Side chain changes in a minibinder against a bacterial cupin

The target is a bacterial cupin type-2 domain-containing protein.

Target sequence: MEVKNIETELKNAPIDKGASIKIAKLTGDDALSIFAAEVAPHSRLNPHYHTSGIETYQVYRGTGLMRIGRPDGETAVWTDELHVKTGDCFSIPEGSVHQIVNESDAPLMVIFSCPAAHLGNDRFFVKD

Starting binder sequence: NELLRKALEFFKELQKEFRDEMQEGQELVEENPDVDEEDKKAFYKFRNSGFMFFFAVIRILREALQ

In silico complex, binder last:
């Protein structure tokens, strides 16, 4: 089993084309994978949802706002906001549109786990 | 309840098939220069509405099995 370091992998990670933030796969298999993501200061994830499986988050470093909603037409109806900081953990259920927002002047880093398909064919973007 | 469990699995399989069709359709819409923006918007609205239908049905079936 290969060992990967969160900060090393994020330093070298490209911007994910769909999400518009850095994402690096850390470990896992098709059923359960763990990723790191970095949201640059004053940047945001492109909002999206998944159809199957939970997605769990751990805030590794920084602060942010997790917007949660449901698809509506081309975009989302936003129903909740979670103000999160280093050490916070939370879950995003299947079907929920989510968008993490970094309004701070420092990078926001999170660890998330989900089925591998969430970074592949089970990822559906809505208009921001 | 055996019937409700079979219905839940049926709709989960249909959702999986719909998901695969929507991913394939999305690639076609995004890669074809002849598809205008109005048709792209219609595709995305259809996709999102379709998934909302599956989420609702599956939620109802899960709750009924509680």
């Amino acid at each position: 089993m290969e060992v990967k370091n969160i900060e090393t992998e994020l330093k070298n990670a490209p911007i994910d084309k769909g999400a518009s933030i850095k994402i690096a796969k850390l470990t896992g298999d098709d059923a359960l994978s763990i990723f790191a993501a970095e949201v640059a200061p004053h940047s945001r994830l492109n909002p999206h949802y998944h159809t199957s499986g939970i997605e769990t988050y751990q805030v590794y470093r920084g602060t942010g706002l997790m917007r949660i909603g449901r698809p509506d037409g081309e975009t989302a109806v936003w129903t909740d906001e979670l103000h999160v900081k280093t050490g916070d953990c939370f879950s995003i259920p299947e079907g929920s549109v989510h968008q993490i927002v970094n309004e701070s002047d420092a990078p926001l880093m999170v660890i998330f786990s989900c089925p591998a398909a969430h970074l592949g064919n089970d990822r559906f973007f809505v208009k921001d | 309840n055996e019937l409700l469990r079979k219905a839940l699995e049926f709709f989960k399989e249909l959702q999986k098939e719909f998901r695969d069709e929507m991913q394939e359709g999305q690639e076609l819409v995004e890669e074809n220069p002849d598809v205008d923006e109005e048709d792209k918007k219609a595709f995305y609205k259809f996709r999102n509405s379709g998934f909302m239908f599956f989420f609702a049905v599956i939620r109802i079936l899960r709750e009924a099995l509680q």

All structures and effects on binding described here are a model's predictions, presumably reasonable, but not measurements.

The first mutant changed R to F at position 62, in the binder's second helix, where the arginine formed a salt bridge with target E94. It was predicted to bind more tightly than the starting design and became the baseline, the design on which further changes were built. F62 had no lasting contact with the target, so the contacts did not explain the gain.

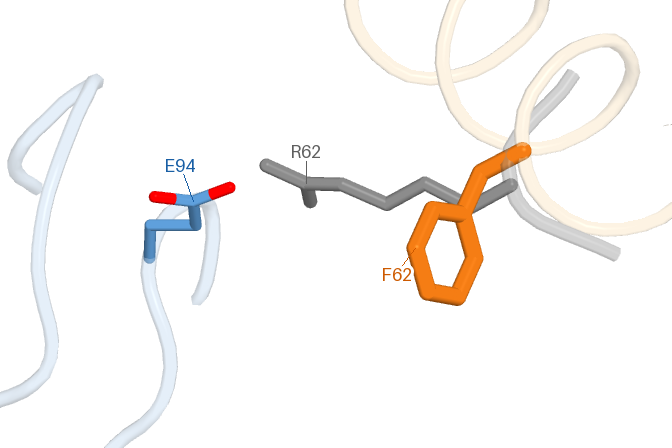
R to F at position 62 near target E94, with the old side chain in gray, the new one in orange and target residues in blue. In every panel, a dashed line is a polar contact in that particular model; the text follows the consensus of the predictions, so the two can differ.

Next came K to E at position 45, a second-helix lysine that lay against target G73 and E74. Predicted binding was essentially unchanged, and the lysine stayed. E45 touched the same residues despite its opposite charge, which suggested that this contact depended little on electrostatics.

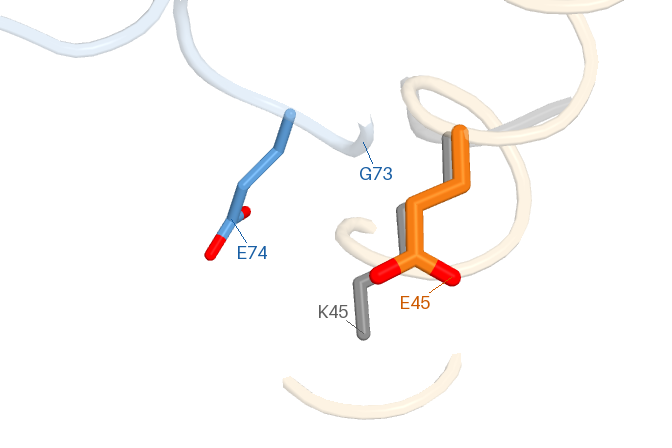
K to E at position 45, beside target G73 and E74.

A combined mutant carried Q to M at position 15, E to K at 27, N to D at 48 and F back to R at 62. Binder Q15 grazed target T51, while E27 and F62 had no regular partners. N48, in the second helix, hydrogen bonded to target Y49 and the G73 backbone and rested on P71. The mutant underperformed in silico and was dropped. M15 only brushed target T51 and S52, K27 stayed free, and R62 recovered its salt bridge. D48 kept only the G73 bond, and binder R47 lost its bond to the target F125 backbone. Aspartate cannot donate hydrogen bonds as asparagine does, which may have mattered, but undoing the change at 62 could also have contributed.

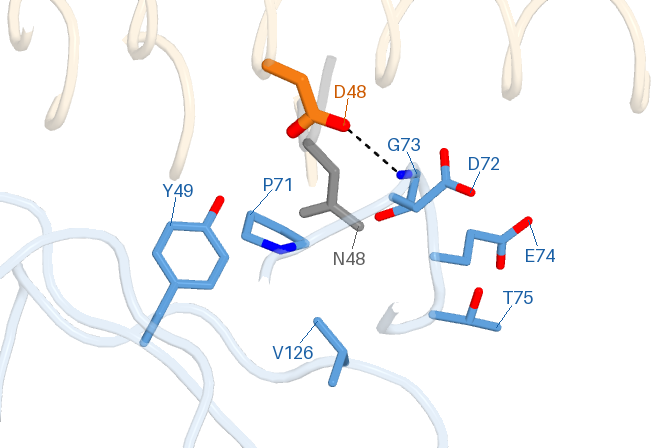
N to D at position 48, with target Y49, P71, G73, E74 and their neighbors.

In the first helix, R to Q at position 19 replaced an arginine that leaned on target D122 and F124 and formed a salt bridge with D122. The predicted effect was strongly negative, so R19 was retained. The mutant could not be placed reliably on the target. Glutamine is shorter and uncharged, and probably could not cover this loop as arginine did.

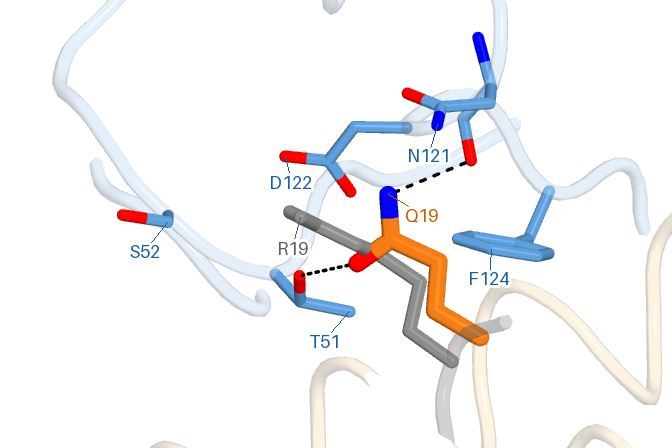
R to Q at position 19, near target T51, D122 and F124.

Another mutant combined Q to L at position 23, R to L at 47, N to H at 48 and F to Y at 51. Binder Q23 touched target N121 and F124 and hydrogen bonded to the backbone of N121 and R123. R47 lay along target F124 and bonded to the F125 backbone, N48 held Y49, P71 and G73, and F51 sat against Y49, T51 and F124. This design was predicted to bind far more weakly and was set aside. No dependable complex emerged, and with so much of the interface altered, no single change could be blamed.

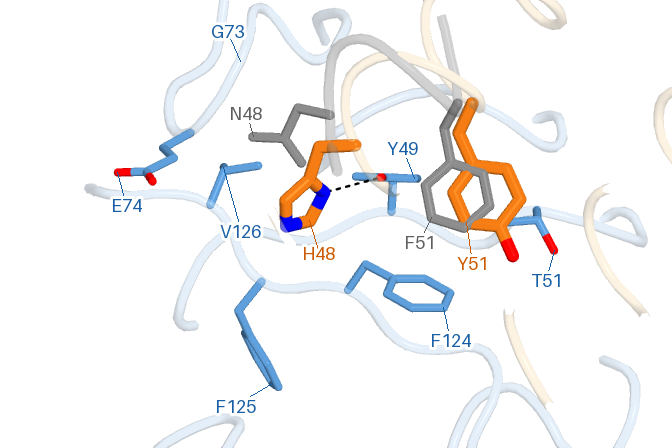
N to H at position 48 and F to Y at 51, among target Y49, T51, G73 and F124.

The changes R to N at position 19, K to F at 45, R to V at 47 and N to R at 48 were then made together. The binder's two arginines had flanked target F124, while K45 and N48 met the stretch around target G73. The mutant badly underperformed in silico, leaving the baseline in place. Its position on the target was uncertain. Losing R19 might have been enough, though the other changes could have added to the damage.

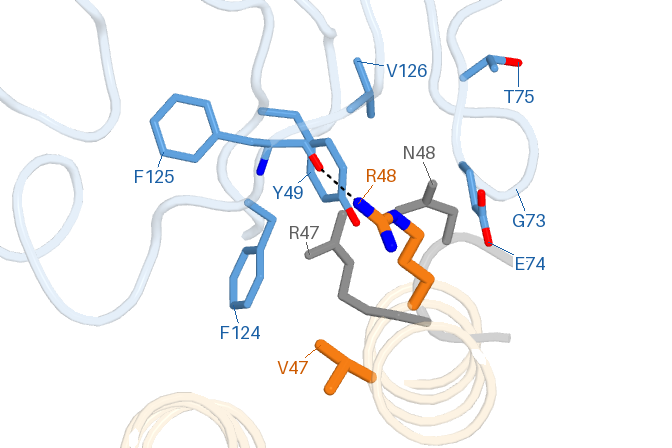
N to R at position 48 and R to V at 47, near target Y49, G73, F124 and F125.

F to Y at position 51 was also tested alone, adding a hydroxyl to the ring that met target Y49, T51 and F124. The predicted effect was negative, and phenylalanine was kept. The binder adopted a different pose, with Y51 against target E81. The original site plausibly lacked either room or a polar partner for the hydroxyl.

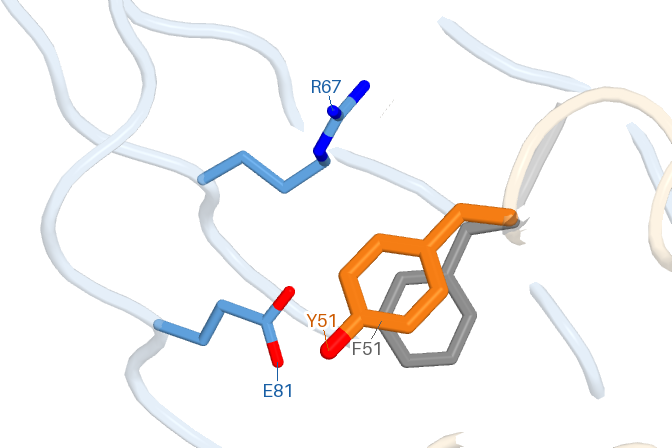
F to Y at position 51 with target R67 and E81, the baseline binder superimposed on the mutant's pose.

The following mutant had Q to V at position 23, where the first-helix glutamine touched target N121 and F124 and bonded to the nearby backbone. It outperformed the baseline in silico and replaced it. V23 gave up the hydrogen bonds but still contacted N121 and F124, and binder R19 gained a hydrogen bond to target T51. A compact nonpolar group may have fitted well beside the aromatic ring in this design.

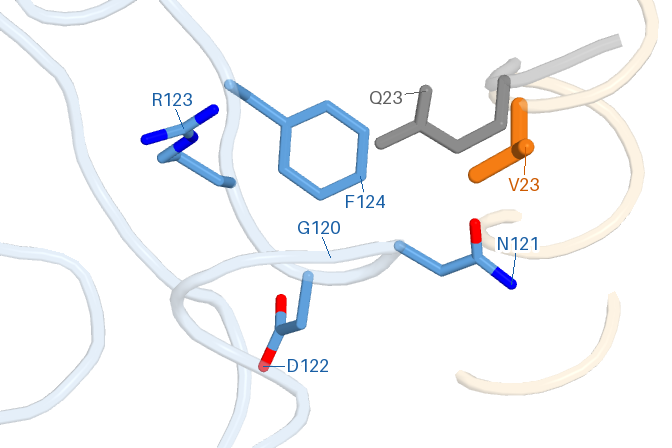
Q to V at position 23, beside the target segment from G120 to F124.

M to L at position 52 altered a second-helix residue in contact with target R70 and P71. Predicted binding hardly moved, so methionine remained. L52 no longer reached R70 but still lay on P71, suggesting that either hydrophobic side chain could cover the proline.

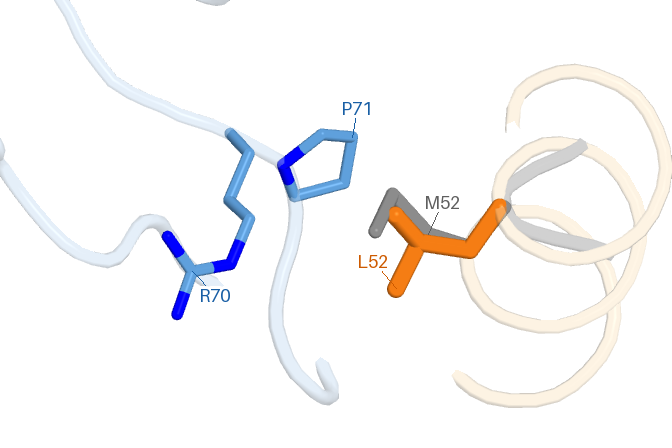
M to L at position 52, next to target R70 and P71.

With V to S at position 23, a small polar group replaced the valine that met target N121 and F124. The mutant was predicted to bind much more weakly, and V23 stayed. S23 kept both contacts and bonded to the N121 backbone, while binder M22 and Q26 came against target F124 and Q26 bonded to the R123 backbone. These added contacts did not account for the loss, whose cause remained unclear.

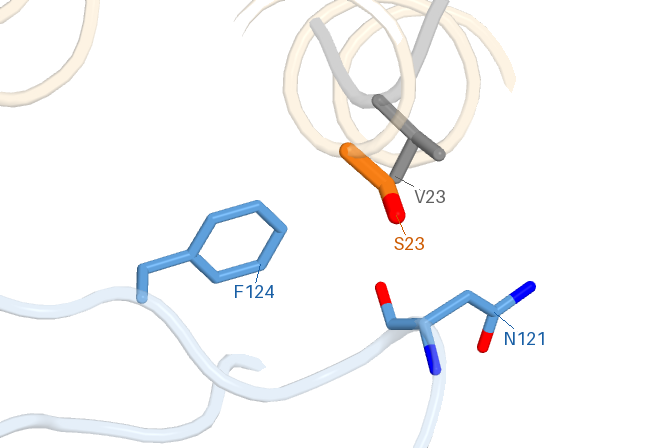
V to S at position 23, with target N121 and F124.

One mutant brought together Q to S at position 15, V to F at 23, Q to V at 26 and F to W at 51. Binder Q15 and Q26 had only skimmed target T51 and F124, respectively, whereas V23 and F51 both sat firmly against F124. The predicted effect was severely negative, and none of the changes was kept. The model found no convincing arrangement of the two proteins. Bulkier residues at 23 and 51 may have crowded target F124, although neither was tested alone.

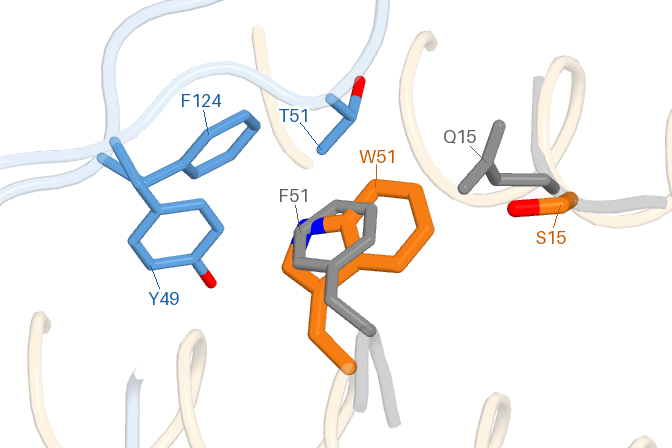
F to W at position 51 and Q to S at 15, near target Y49, T51 and F124.

The next set was Q to K at position 15, V to S at 23, E to K at 27 and M to L at 52. Beforehand, binder Q15 grazed target T51, V23 met N121 and F124, E27 had no partner, and M52 covered R70 and P71. This mutant was predicted to bind more tightly, and all four changes entered the baseline. K15 hydrogen bonded to the target T51 backbone and formed a salt bridge with E94. S23 kept the valine's contacts, K27 remained free and L52 lay on P71. Binder D20, M22 and Q26 gained contacts with target N121, F124 and R123, respectively, while R19 lost its bond to T51 and its salt bridge with D122.

The long, positive lysine was a plausible contributor, but it was not isolated. Serine at 23 had been very unfavorable alone, so its effect apparently depended on the rest of the binder.

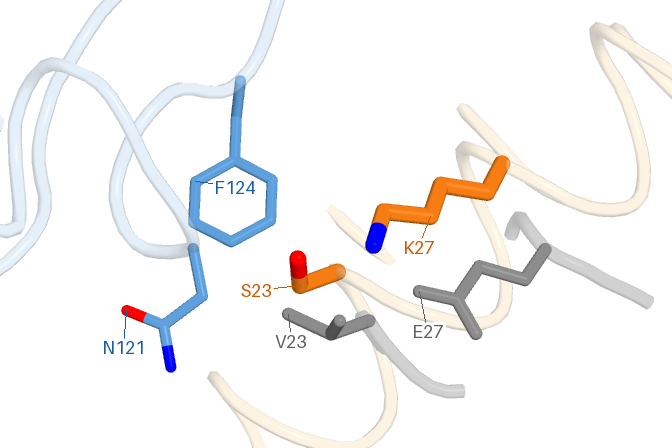
V to S at position 23 and E to K at 27, with target N121 and F124.

K to V at position 15 was then combined with Q to E at 26, K to R at 45 and F to S at 51. Binder K15 had engaged target T51 and E94, Q26 touched F124 and bonded to the backbone of R123 and F125, K45 met G73, and F51 lay against Y49, T51 and F124. The mutant fell far short of the baseline in silico and was discarded. It had no trustworthy predicted pose. Removing both the aromatic ring and the lysine's salt bridge was a likely cause, though the effects could not be separated.

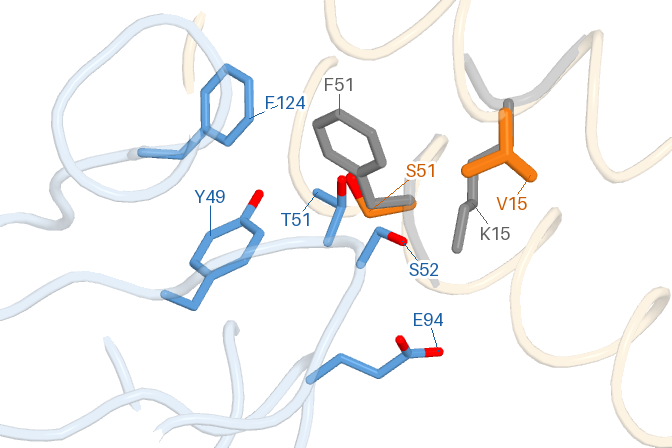
F to S at position 51 and K to V at 15 near target Y49, T51, E94 and F124, with the mutant superimposed on the baseline's pose.

K to E at position 12 reversed the charge of a first-helix residue that did not regularly touch the target. The predicted effect was neutral, and K12 was left in place. The glutamate found no partner either, as expected for a position outside the interface.

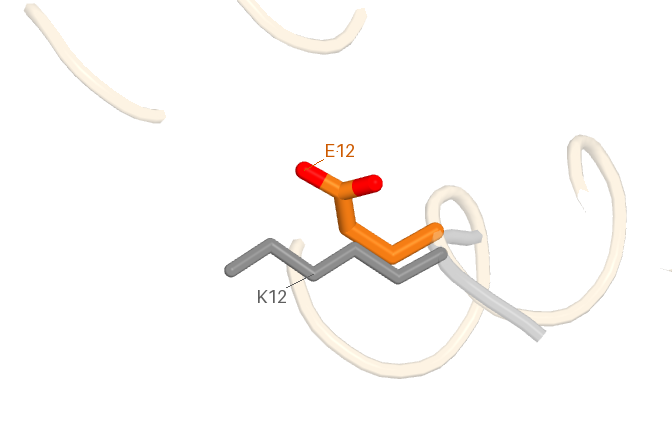
K to E at position 12, with no target residue close enough to draw.

In the second helix, R to Y at position 47 replaced the arginine that lay along target F124 and bonded to the F125 backbone. Binding was predicted to be far weaker, so arginine was kept. Y47 merely brushed target Y49, and binder D20 and Q26 lost contacts with the target's N121 to F124 segment. Binder R19 regained its salt bridge and N48 pressed closer to target Y49, but this did not compensate. The rigid ring probably could not mimic arginine's flexible stem and hydrogen-bonding tip.

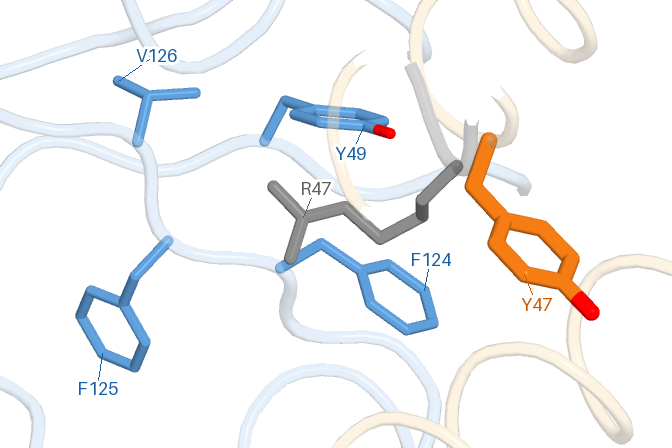
R to Y at position 47, among target Y49, F124, F125 and V126.

S to Q at position 23 restored the starting residue where serine touched target N121 and F124. The mutant performed about as well as the baseline in silico, and serine stayed. Q23 kept those contacts and bonded to the N121 backbone. Binder K45 and F55 gained contacts with target E74 and Y49, respectively, while D20, M22 and Q26 lost some of theirs, so the differences may have cancelled out.

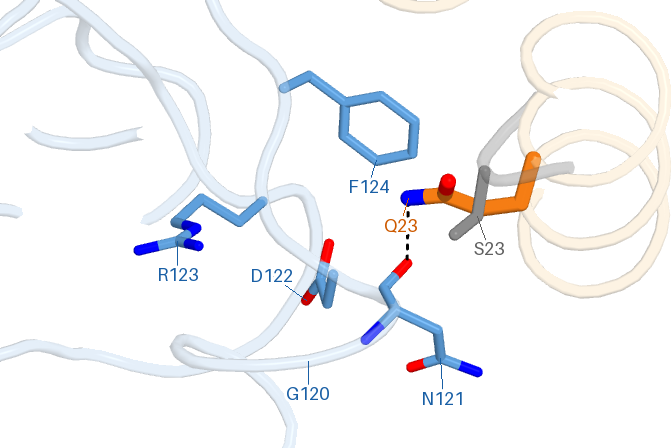
S to Q at position 23, alongside target G120 to F124.

Another single change was R to L at position 19, where the arginine still rested on target D122 and F124, now without a salt bridge. The predicted effect was sharply negative, and the change was rejected. The binder moved to a different pose in which L19 had no consistent partner. Arginine's value thus seemed to go beyond the salt bridge, perhaps to its length and shape.

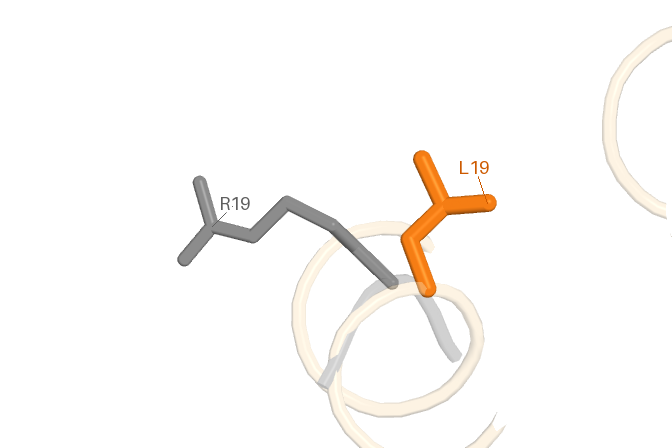
R to L at position 19, with the baseline binder superimposed on the mutant's pose and no target residue near enough to draw.

Q to T at position 26 shortened a first-helix side chain that touched target F124 and hydrogen bonded to the backbone of R123 and F125. The mutant outperformed the baseline in silico and took its place. T26 only grazed F124, while binder N48 gained a close contact with target Y49. The smaller residue may have let the binder settle differently, but the contacts offered no clear explanation.

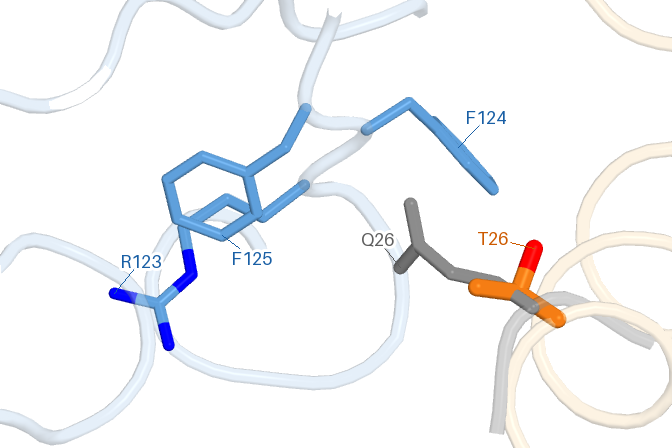
Q to T at position 26, near target R123, F124 and F125.

R to Y at position 19 put an aromatic ring where the arginine contacted target N121, D122 and F124. This mutant was predicted to bind far more weakly, and R19 was preserved. No reliable binding mode was found. With glutamine, leucine and tyrosine all faring poorly, the site appeared to need arginine's combination of reach, flexibility and a charged tip.

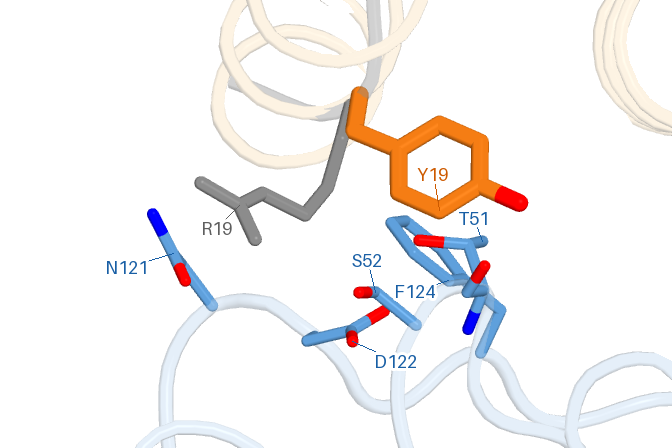
R to Y at position 19 near target N121, D122 and F124, with the mutant superimposed on the baseline's pose.

The best design overall was the baseline carrying T26. It had a confidently modelled interface and far outperformed the starting design in silico. Its changes were Q to K at position 15, Q to S at 23, Q to T at 26, E to K at 27, M to L at 52 and R to F at 62.

Final binder sequence: NELLRKALEFFKELKKEFRDEMSEGTKLVEENPDVDEEDKKAFYKFRNSGFLFFFAVIRILFEALQ

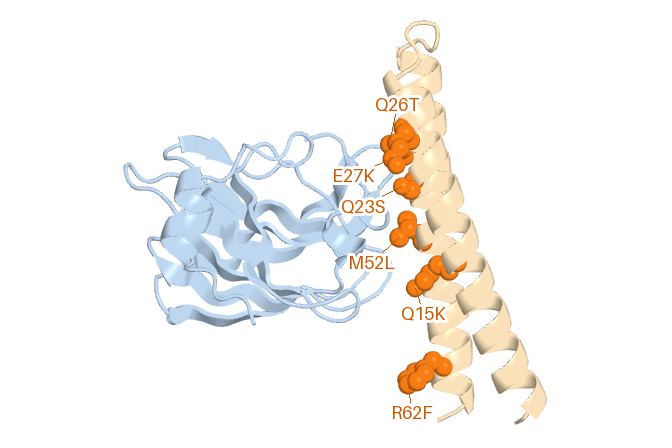
The final complex, with the target in pale blue, the binder in pale orange and the side chains that differ from the start as orange spheres.

Against this target, which presented mostly loops, the predictions favored a binder that surrounded target F124 from both helices. They favored arginine at binder position 19, across target N121, D122 and F124, arginine at 47, reaching the F125 backbone, and phenylalanine at 51, against Y49, T51 and F124. Every mutant that replaced one of these was predicted to bind more weakly. Asparagine at 48, bonding to target Y49 and G73, also looked worth keeping, although it was only changed in combinations.

Around that core, the predictions favored threonine over glutamine at binder position 26 and accepted methionine or leucine at 52, over target P71. Lysine at 15 appeared to suit target T51 and E94. Binder D20, M22, K41 and F55 supplied further contacts but were never varied. Position 23 took valine, serine or glutamine depending on the surrounding sequence, and positions 12 and 45 tolerated a charge reversal.

The predictions argued against replacing either core arginine, adding even a hydroxyl at binder position 51, or changing several core residues at once. They also gave no reason to preserve every polar contact, since the favored changes at binder positions 26 and 62 gave up hydrogen bonds and a salt bridge.